Researcher: The target is a ribosomal protein eL8/eL30/eS12/Gadd45 domain-containing protein from Selenomonadaceae, possibly just one domain of it: MDARMESRIENLLSMAARARRIVSGAFMAEETLRKGRGKYLLLAADAAEETKRKFLDMAERDRVPHVELMTTERLGRCLGKEYRAVAVLIDSGFAERLGAYLHEISTGVD

The starting binder is a nanobody: EVQLVESGGGVVQPGGSLRLSCVASRIRLRNYITAWYRQTPGNQRDWLATIISAAQTYYADSVKGRFTVSRDNAKNTVYLQMNSLRPEDTALYYCRDVYQGYWGQGTLVTVSS

Computed backbone of the complex, before any changes:
């Protein structure tokens, strides 16, 4: 992934964290999805396989957009934590912006 | 090493259909962003379609309504269904894992009468 686009995604997640529009950690993420409040699921690439399977199955069942990005260390850092395997955006504006960034990456070619 | 392999290309008449497949090894496509591109000689690769999740697909204007991207998670495969094919769709077609930057080798589609 382009380093500039990676930075833009990290900044978006940091802004969402400061605005309290993203929850993280397995317990909070599960409760958020179960209550129908999740707008975008994020999984760290190095998260445990069982954790990824659980949350992917939940998101797919409820048609919540999802993507695997970053390491647990980097995702945690964006959110003001040390490590985070899972996070869920709870704001449609931030979720739409994330989707737009991910789409923009795909339209570029080297 | 991550590998993407396209298949399903061939020769078809105008108005025909083809279904391309992109099979991945050593990554699970359900977790990532997969996109389709095509290239004619002497030109850059043109973006065609992207799938982020079953609910998030995007298409270039030139193929919207004719092409559909989808994913089968059990087979770790992304598809491009191409309908109403035209001679200008003749190209080498590639899939790409957008986040990691991996490309496939390409599969040739020829549309001619």
């Amino acid at each position: 992934m382009d380093a500039r686009m990676e930075s833009r995604i990290e900044n978006l997640l940091s802004m969402a964290a400061r605005a309290r529009r993203i929850v993280s950690g397995a317990f909070m993420a599960e409760e958020t999805l179960r209550k129908g409040r999740g707008k975008y699921l994020l999984l760290a690439a190095d998260a445990a396989e069982e954790t990824k399977r659980k949350f992917l199955d939940m998101a797919e069942r409820d048609r919540v957009p999802h993507v695997e990005l970053m390491t647990t260390e980097r995702l945690g850092r964006c959110l003001g934590k040390e490590y985070r395997a899972v996070a869920v955006l709870i704001d449609s504006g931030f979720a739409e912006r994330l989707g737009a960034y991910l789409h923009e990456i795909s339209t570029g070619v080297d | 090493e991550v590998q993407l392999v396209e298949s399903g290309g061939g020769v078809v008449q105008p108005g025909g259909s083809l279904r391309l497949s992109c099979v991945a090894s050593r990554i699970r496509l359900r977790n990532y962003i997969t996109a389709w591109y095509r290239q004619t000689p002497g030109n850059q690769r043109d973006w065609l379609a992207t799938i982020i999740s079953a609910a998030q697909t995007y298409y270039a204007d030139s193929v919207k309504g004719r092409f559909t991207v989808s994913r089968d998670n059990a087979k770790n495969t992304v598809y491009l269904q191409m309908n109403s094919l035209r001679p200008e769709d003749t190209a080498l077609y590639y899939c790409r894992d957008v986040y990691q930057g991996y490309w496939g080798q390409g599969t040739l589609v020829t549309v001619s009468s």

How does it sit?

Modeller: All structures and binding effects here are computed, not measured. Numbering runs sequentially along each chain, without an antibody scheme. The binder's CDR1 meets the target's Glu68 strand and the helix bearing Asp57 and Glu60. CDR2, CDR3 and framework aromatics gather around the target's C-terminal helix, from Leu102 onward. Each variant is compared with the reference, the best design so far.

Researcher: In CDR3, Tyr99 packs against target Met1 and Leu69 and hydrogen-bonds to the Met1 and Met70 backbones. Does Tyr99Ile gain or lose affinity?

Modeller: It gains a great deal of predicted affinity and becomes the reference. Isoleucine keeps the Met1 backbone bond and contacts target Val67 and Leu69, while binder Arg71 pairs with target Glu60. A branched hydrocarbon may suit that hydrophobic strand in this setting.

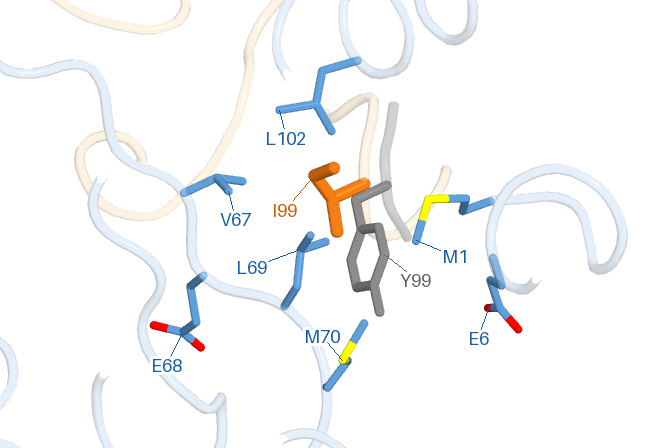
Tyr99Ile near target Met1, Val67 and Leu69, with the old side chain gray, the new one orange and target residues blue. The close-ups each come from a single predicted structure, whose polar contacts are dashed; the description keeps to bonds found in a majority of the models.

Researcher: Tyr58 in CDR2 rests on target His103. What happens with Tyr58Leu?

Modeller: Predicted binding weakens. Leucine still touches His103, and binder Arg28 gains a salt bridge to target Glu49, but a flat ring may fit the histidine better.

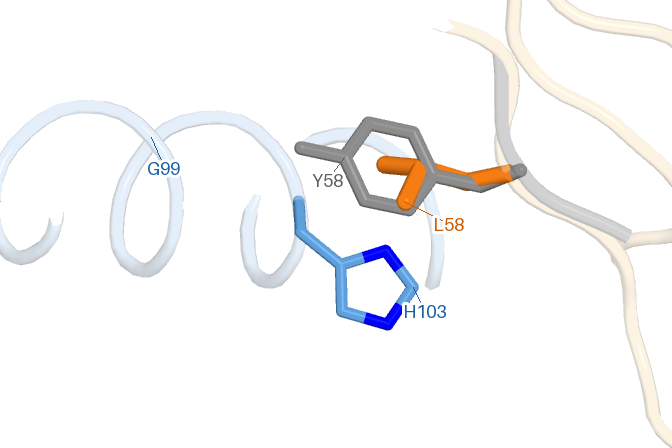
Tyr58Leu beside target Gly99 and His103.

Researcher: Arg30 in CDR1 lies on target Leu56 and forms salt bridges with Asp57 and Glu60. Val98 in CDR3 contacts target Ile105 and Ser106. Would Arg30Leu, Tyr58Gly and Val98Thr together bind less well?

Modeller: Yes, much weaker binding is anticipated, and no reliable pose emerges. A charge, a ring and a nonpolar contact all change at once, so the blame cannot be assigned.

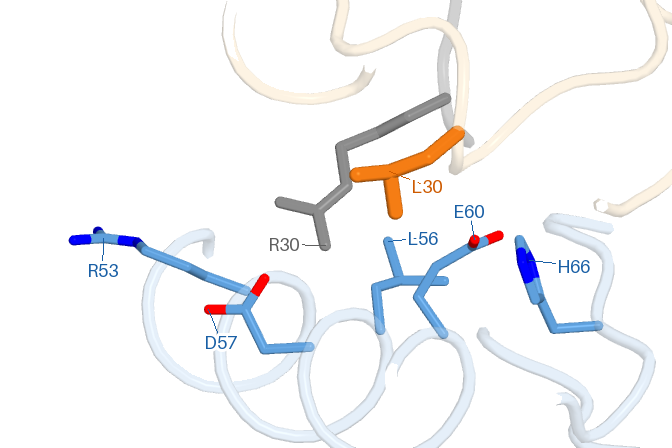
Arg30Leu near target Leu56, Asp57 and Glu60.

Researcher: Would Tyr58His, again at the ring against target His103, give me a better binder?

Modeller: No, a predicted equivalent, so tyrosine stays. Histidine keeps the contact, which supports the idea that a ring matters more here than tyrosine's hydroxyl.

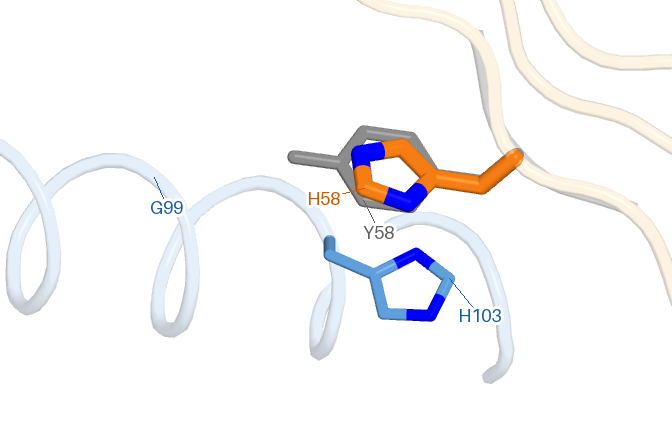
Tyr58His beside target Gly99 and His103.

Researcher: Thr50 in CDR2 hydrogen-bonds to target Ser106, Val98 touches Ile105 and Ser106, and Ile99 touches Val67 and Leu69. What is the expected change for Thr50Val, Val98Thr and Ile99Val?

Modeller: A large decrease in predicted affinity, with no trustworthy placement. Position 50 loses a hydroxyl, 98 gains one and 99 shrinks; any of these could contribute.

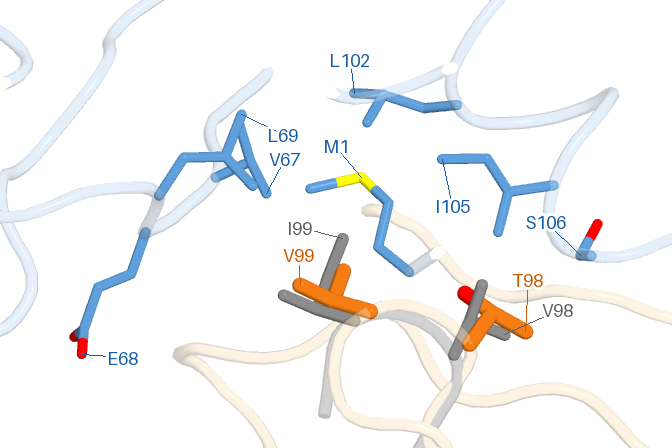
Ile99Val and Val98Thr, laid onto the earlier design's pose, near target Val67, Leu69, Ile105 and Ser106.

Researcher: Asn31 in CDR1 hydrogen-bonds to target Glu68 through both backbone and side chain. Is Asn31Gly a gain or a loss?

Modeller: A large predicted gain, making this the reference. The backbone bond survives, and binder Arg28 now pairs with target Glu49 and Glu68, despite the like charge of target Lys52 nearby. The Arg71 bridge and Ile99's Met1 bond disappear. Glycine probably gives the loop room to settle.

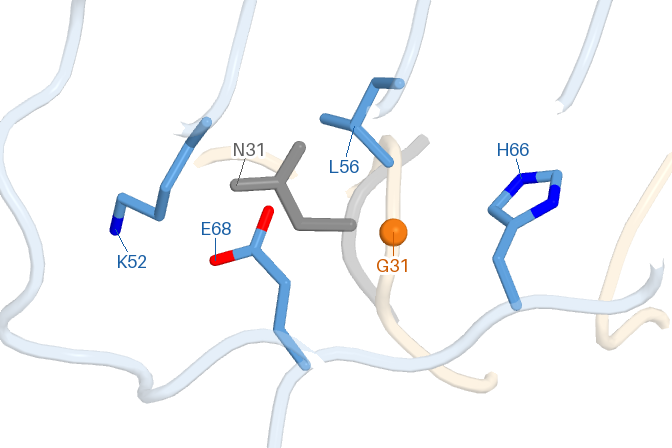
Asn31Gly near target Lys52, Leu56 and Glu68.

Researcher: Does Arg28Pro, replacing the CDR1 arginine on those two glutamates, gain or lose affinity?

Modeller: It loses predicted affinity. Proline makes no lasting contact, and although binder Arg71 regains target Glu60, that apparently cannot replace the charge pairing at 28.

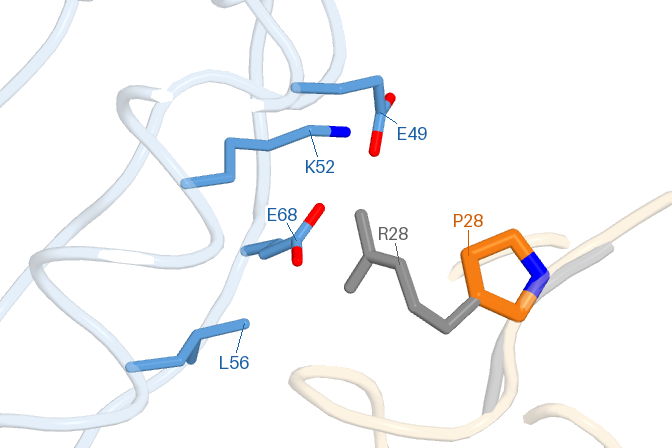
Arg28Pro near target Glu49, Lys52 and Glu68.

Researcher: Arg96 in CDR3 hydrogen-bonds to the backbone of target Gly108, while Arg28 and Arg30 hold their acidic partners. What happens with Arg28Met, Arg30Tyr and Arg96Asn?

Modeller: Predicted binding falls sharply. Met28 only grazes the target, Tyr30 leans on target Arg53 and Leu56, and Asn96 loses contact. Removing three positive charges probably hurts on this acidic surface, though their shares are unknown.

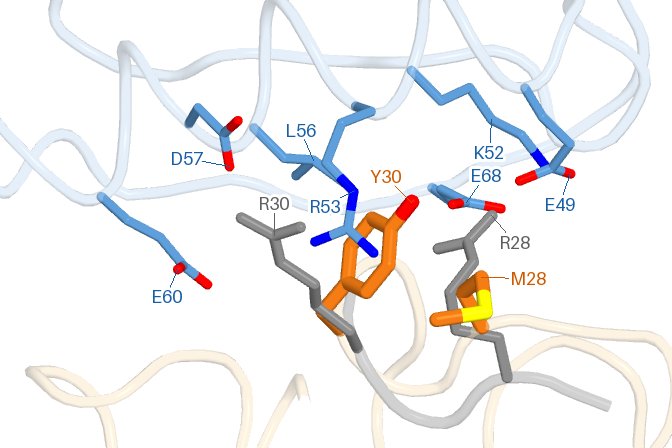
Arg30Tyr and Arg28Met near target Glu49, Arg53, Leu56 and Glu68.

Researcher: Would Arg30Phe alone, at the contact with target Leu56, Asp57 and Glu60, bind less well?

Modeller: Yes, weaker binding is anticipated. The ring lies against Leu56 and Glu60, but cannot supply arginine's two salt bridges, which likely explains the loss.

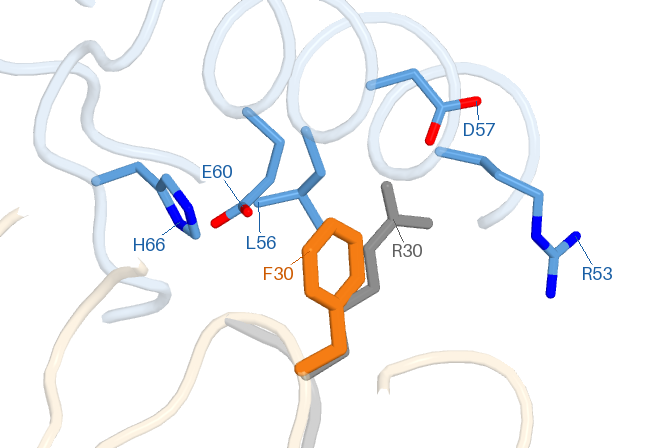
Arg30Phe near target Leu56, Asp57 and Glu60.

Researcher: Would Arg28Trp, at the site facing target Glu49 and Glu68, give me a better binder?

Modeller: No, a much worse one by prediction. Tryptophan finds no stable contact. A bulky neutral ring seems ill suited to this charged patch.

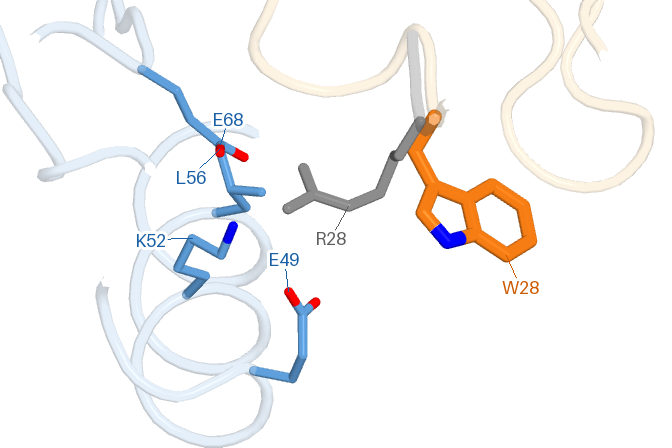
Arg28Trp near target Glu49, Lys52 and Glu68.

Researcher: Ser53 in CDR2 just brushes target His66. What is expected from Ser53His with Arg28Lys at the glutamates and Val98Asn at target Ile105 and Ser106?

Modeller: A large drop in predicted affinity, and the pose is uncertain. Lysine preserves the charge, but cannot be judged separately. This is the third polar replacement of Val98 to accompany an unresolved pose, which is suggestive, though none was made alone.

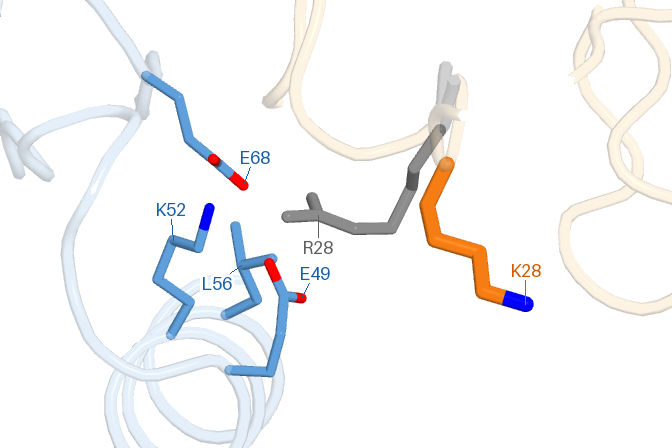
Arg28Lys, laid onto the earlier design's pose, near target Glu49, Lys52 and Glu68.

Researcher: Is Arg30Asn, replacing the partner of target Asp57 and Glu60, a gain or a loss?

Modeller: A large predicted loss. Asparagine barely reaches the target, and binder Asn73 loses its bond to Glu60. Short and neutral, it seems to lack both arginine's charge and the Leu56 packing that phenylalanine kept.

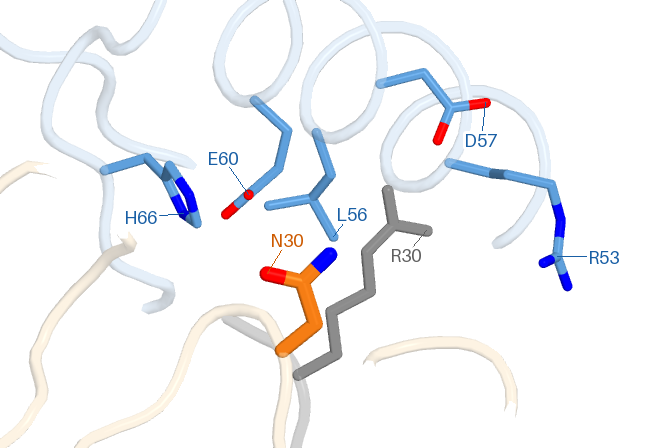
Arg30Asn near target Leu56, Asp57, Glu60 and His66.

Researcher: Gln56 in CDR2 hydrogen-bonds to target Tyr40 and packs against it and Pro65. Does Gln56Ala gain or lose affinity?

Modeller: Neither; predicted affinity is conserved, and glutamine stays. Alanine gives up those contacts while binder Ile99 regains its Met1 backbone bond. Either they contribute little or their loss is offset.

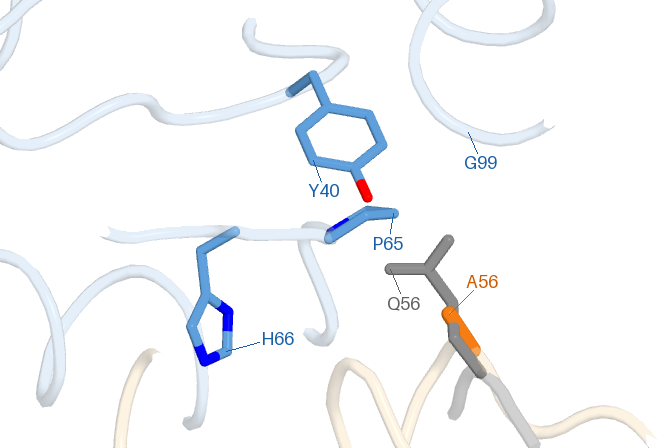
Gln56Ala near target Tyr40 and Pro65.

Researcher: Gly31 makes only its backbone bond to target Glu68. What happens with Gly31Lys?

Modeller: Modelled binding gets far weaker. Lysine keeps that bond and pairs with target Glu49 and Glu68, close to Lys52, but binder Arg28 loses both bridges. The newcomer seems to displace an existing partner and crowd the loop.

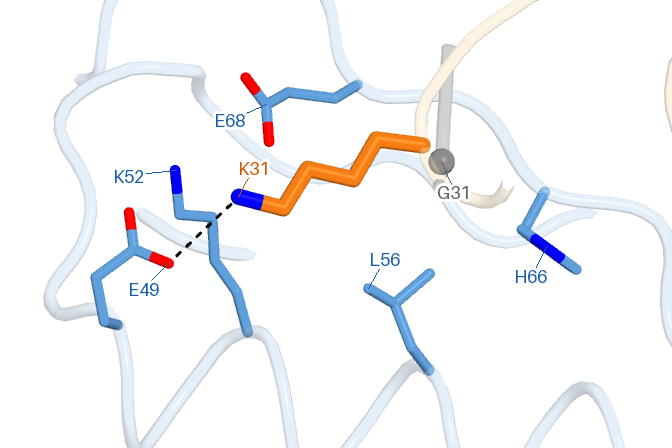
Gly31Lys near target Glu49, Lys52 and Glu68.

Researcher: Would Gly31Phe, at the same backbone contact, bind less well?

Modeller: Yes, far weaker binding is anticipated. The ring packs against target Lys52, Leu56 and Glu68, but the backbone bond and Arg28's bridge to Glu68 are gone. Again, bulk here appears to disrupt more than it adds.

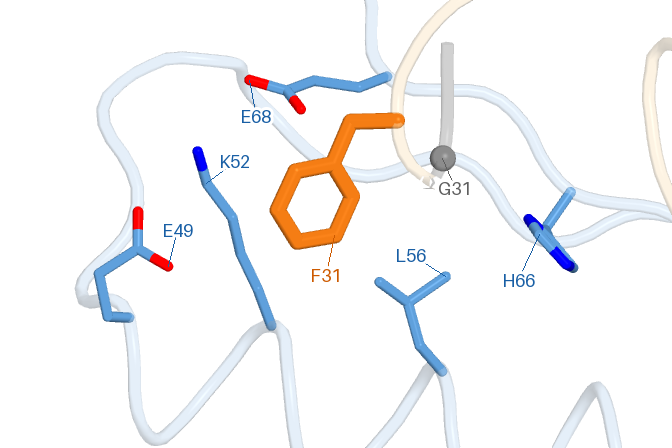
Gly31Phe near target Lys52, Leu56 and Glu68.

Researcher: Ile99 now contacts only target Leu69, while Ala55 in CDR2 and Gln100 in CDR3 have no steady partners. Would Ala55Pro, Ile99Tyr and Gln100Arg give me a better binder?

Modeller: Yes, a better predicted binder, and all three carry forward. Tyr99 packs against target Met1 and Leu69 and hydrogen-bonds to Glu6 and the Met70 backbone. Pro55 and Arg100 make no steady contact, but binder Ile52 gains target Val67, and Ser53 bonds to the His66 backbone. Proline might shape CDR2, and arginine might complement the target's acidity, but no substitution can take sole credit. Since isoleucine was favored earlier, the preference at 99 may depend on context.

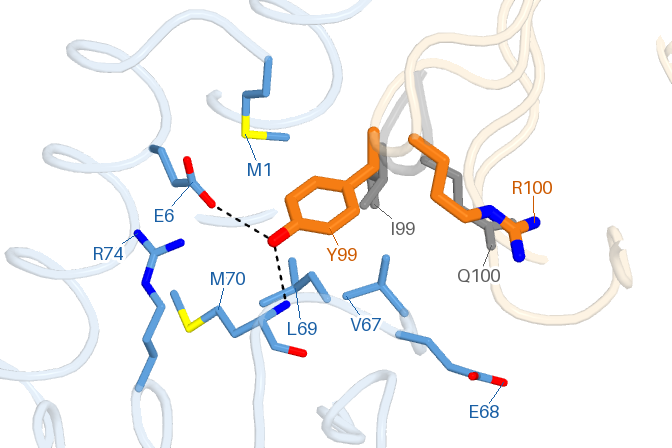
Ile99Tyr and Gln100Arg near target Met1, Glu6, Leu69 and Met70.

Researcher: Thr50 packs against and hydrogen-bonds to target Ser106. What is the expected change for Thr50His?

Modeller: A large decrease in predicted affinity. Histidine bonds to both target His103 and Ser106, but binder Ile33 loses Val67, and Ile52 loses Val67 and Leu102. The larger residue probably pries that hydrophobic cluster apart.

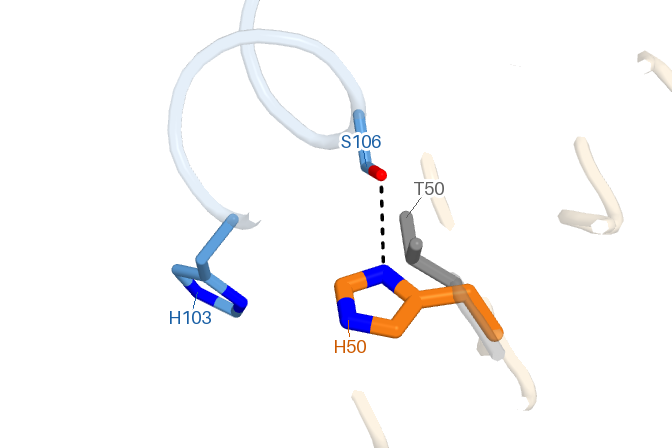
Thr50His beside target His103 and Ser106.

Researcher: Is Ile52Met, at CDR2's contact with target Val67 and Leu102, a gain or a loss?

Modeller: Seemingly a wash in the predictions, so isoleucine stays. Methionine shifts onto target Leu102 and His103, and binder Gln56 lets go of Tyr40. Either hydrophobic shape appears acceptable.

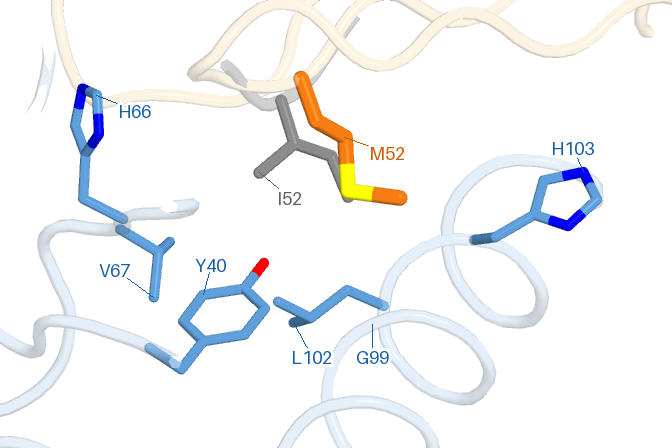
Ile52Met near target Val67, Leu102 and His103.

Researcher: Tyr32 in CDR1 packs against and hydrogen-bonds to target Glu68. Does Tyr32Gly gain or lose affinity?

Modeller: Neither; computed affinity holds, and the reference stands. Glycine loses those contacts, and binder Arg28 leaves both Glu68 and the like-charged Lys52 while keeping Glu49. The contacts do not clearly explain the tolerance.

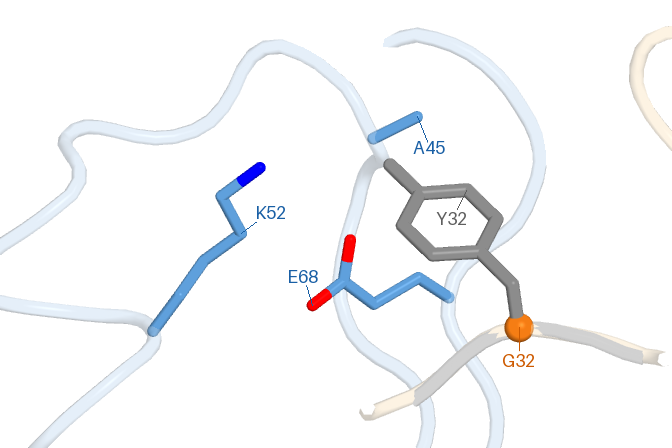
Tyr32Gly near target Ala45, Lys52 and Glu68.

Researcher: Which design is best overall?

Modeller: The one carrying Asn31Gly, Ala55Pro and Gln100Arg, with the original Tyr99 restored: EVQLVESGGGVVQPGGSLRLSCVASRIRLRGYITAWYRQTPGNQRDWLATIISAPQTYYADSVKGRFTVSRDNAKNTVYLQMNSLRPEDTALYYCRDVYRGYWGQGTLVTVSS

It is predicted to bind far better than the start, with a confidently modelled interface.

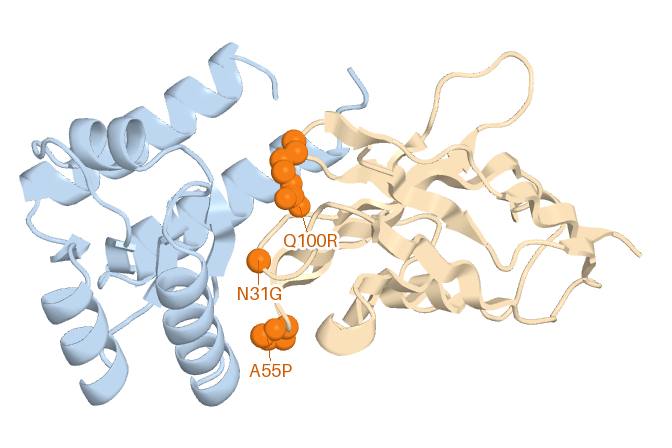
The whole final complex, with the target pale blue, the binder pale orange and side chains that differ from the start as orange spheres.

Researcher: What does this target want from a binder?

Modeller: The predictions favor arginines at binder positions 28 and 30, facing target Glu49 and Glu68, and Asp57 and Glu60, respectively. Glycine is favored at 31, bonding to Glu68 through its backbone. Hydrophobic residues at 33 and 52 cover target Val67 and Leu102, with a small threonine at 50 against Ser106 and a ring at 58 against His103. Position 99 takes isoleucine or tyrosine against Leu69, depending on context. Binder Tyr37, Trp47, Arg96 and Trp103 hold the target's C-terminal end, though none was varied alone. The side chains at 32 and 56 look individually dispensable.

The predictions argue against neutral residues at 28 or 30, bulk at 31 or 50 even when it adds contacts, and, more tentatively, polar replacements for Val98.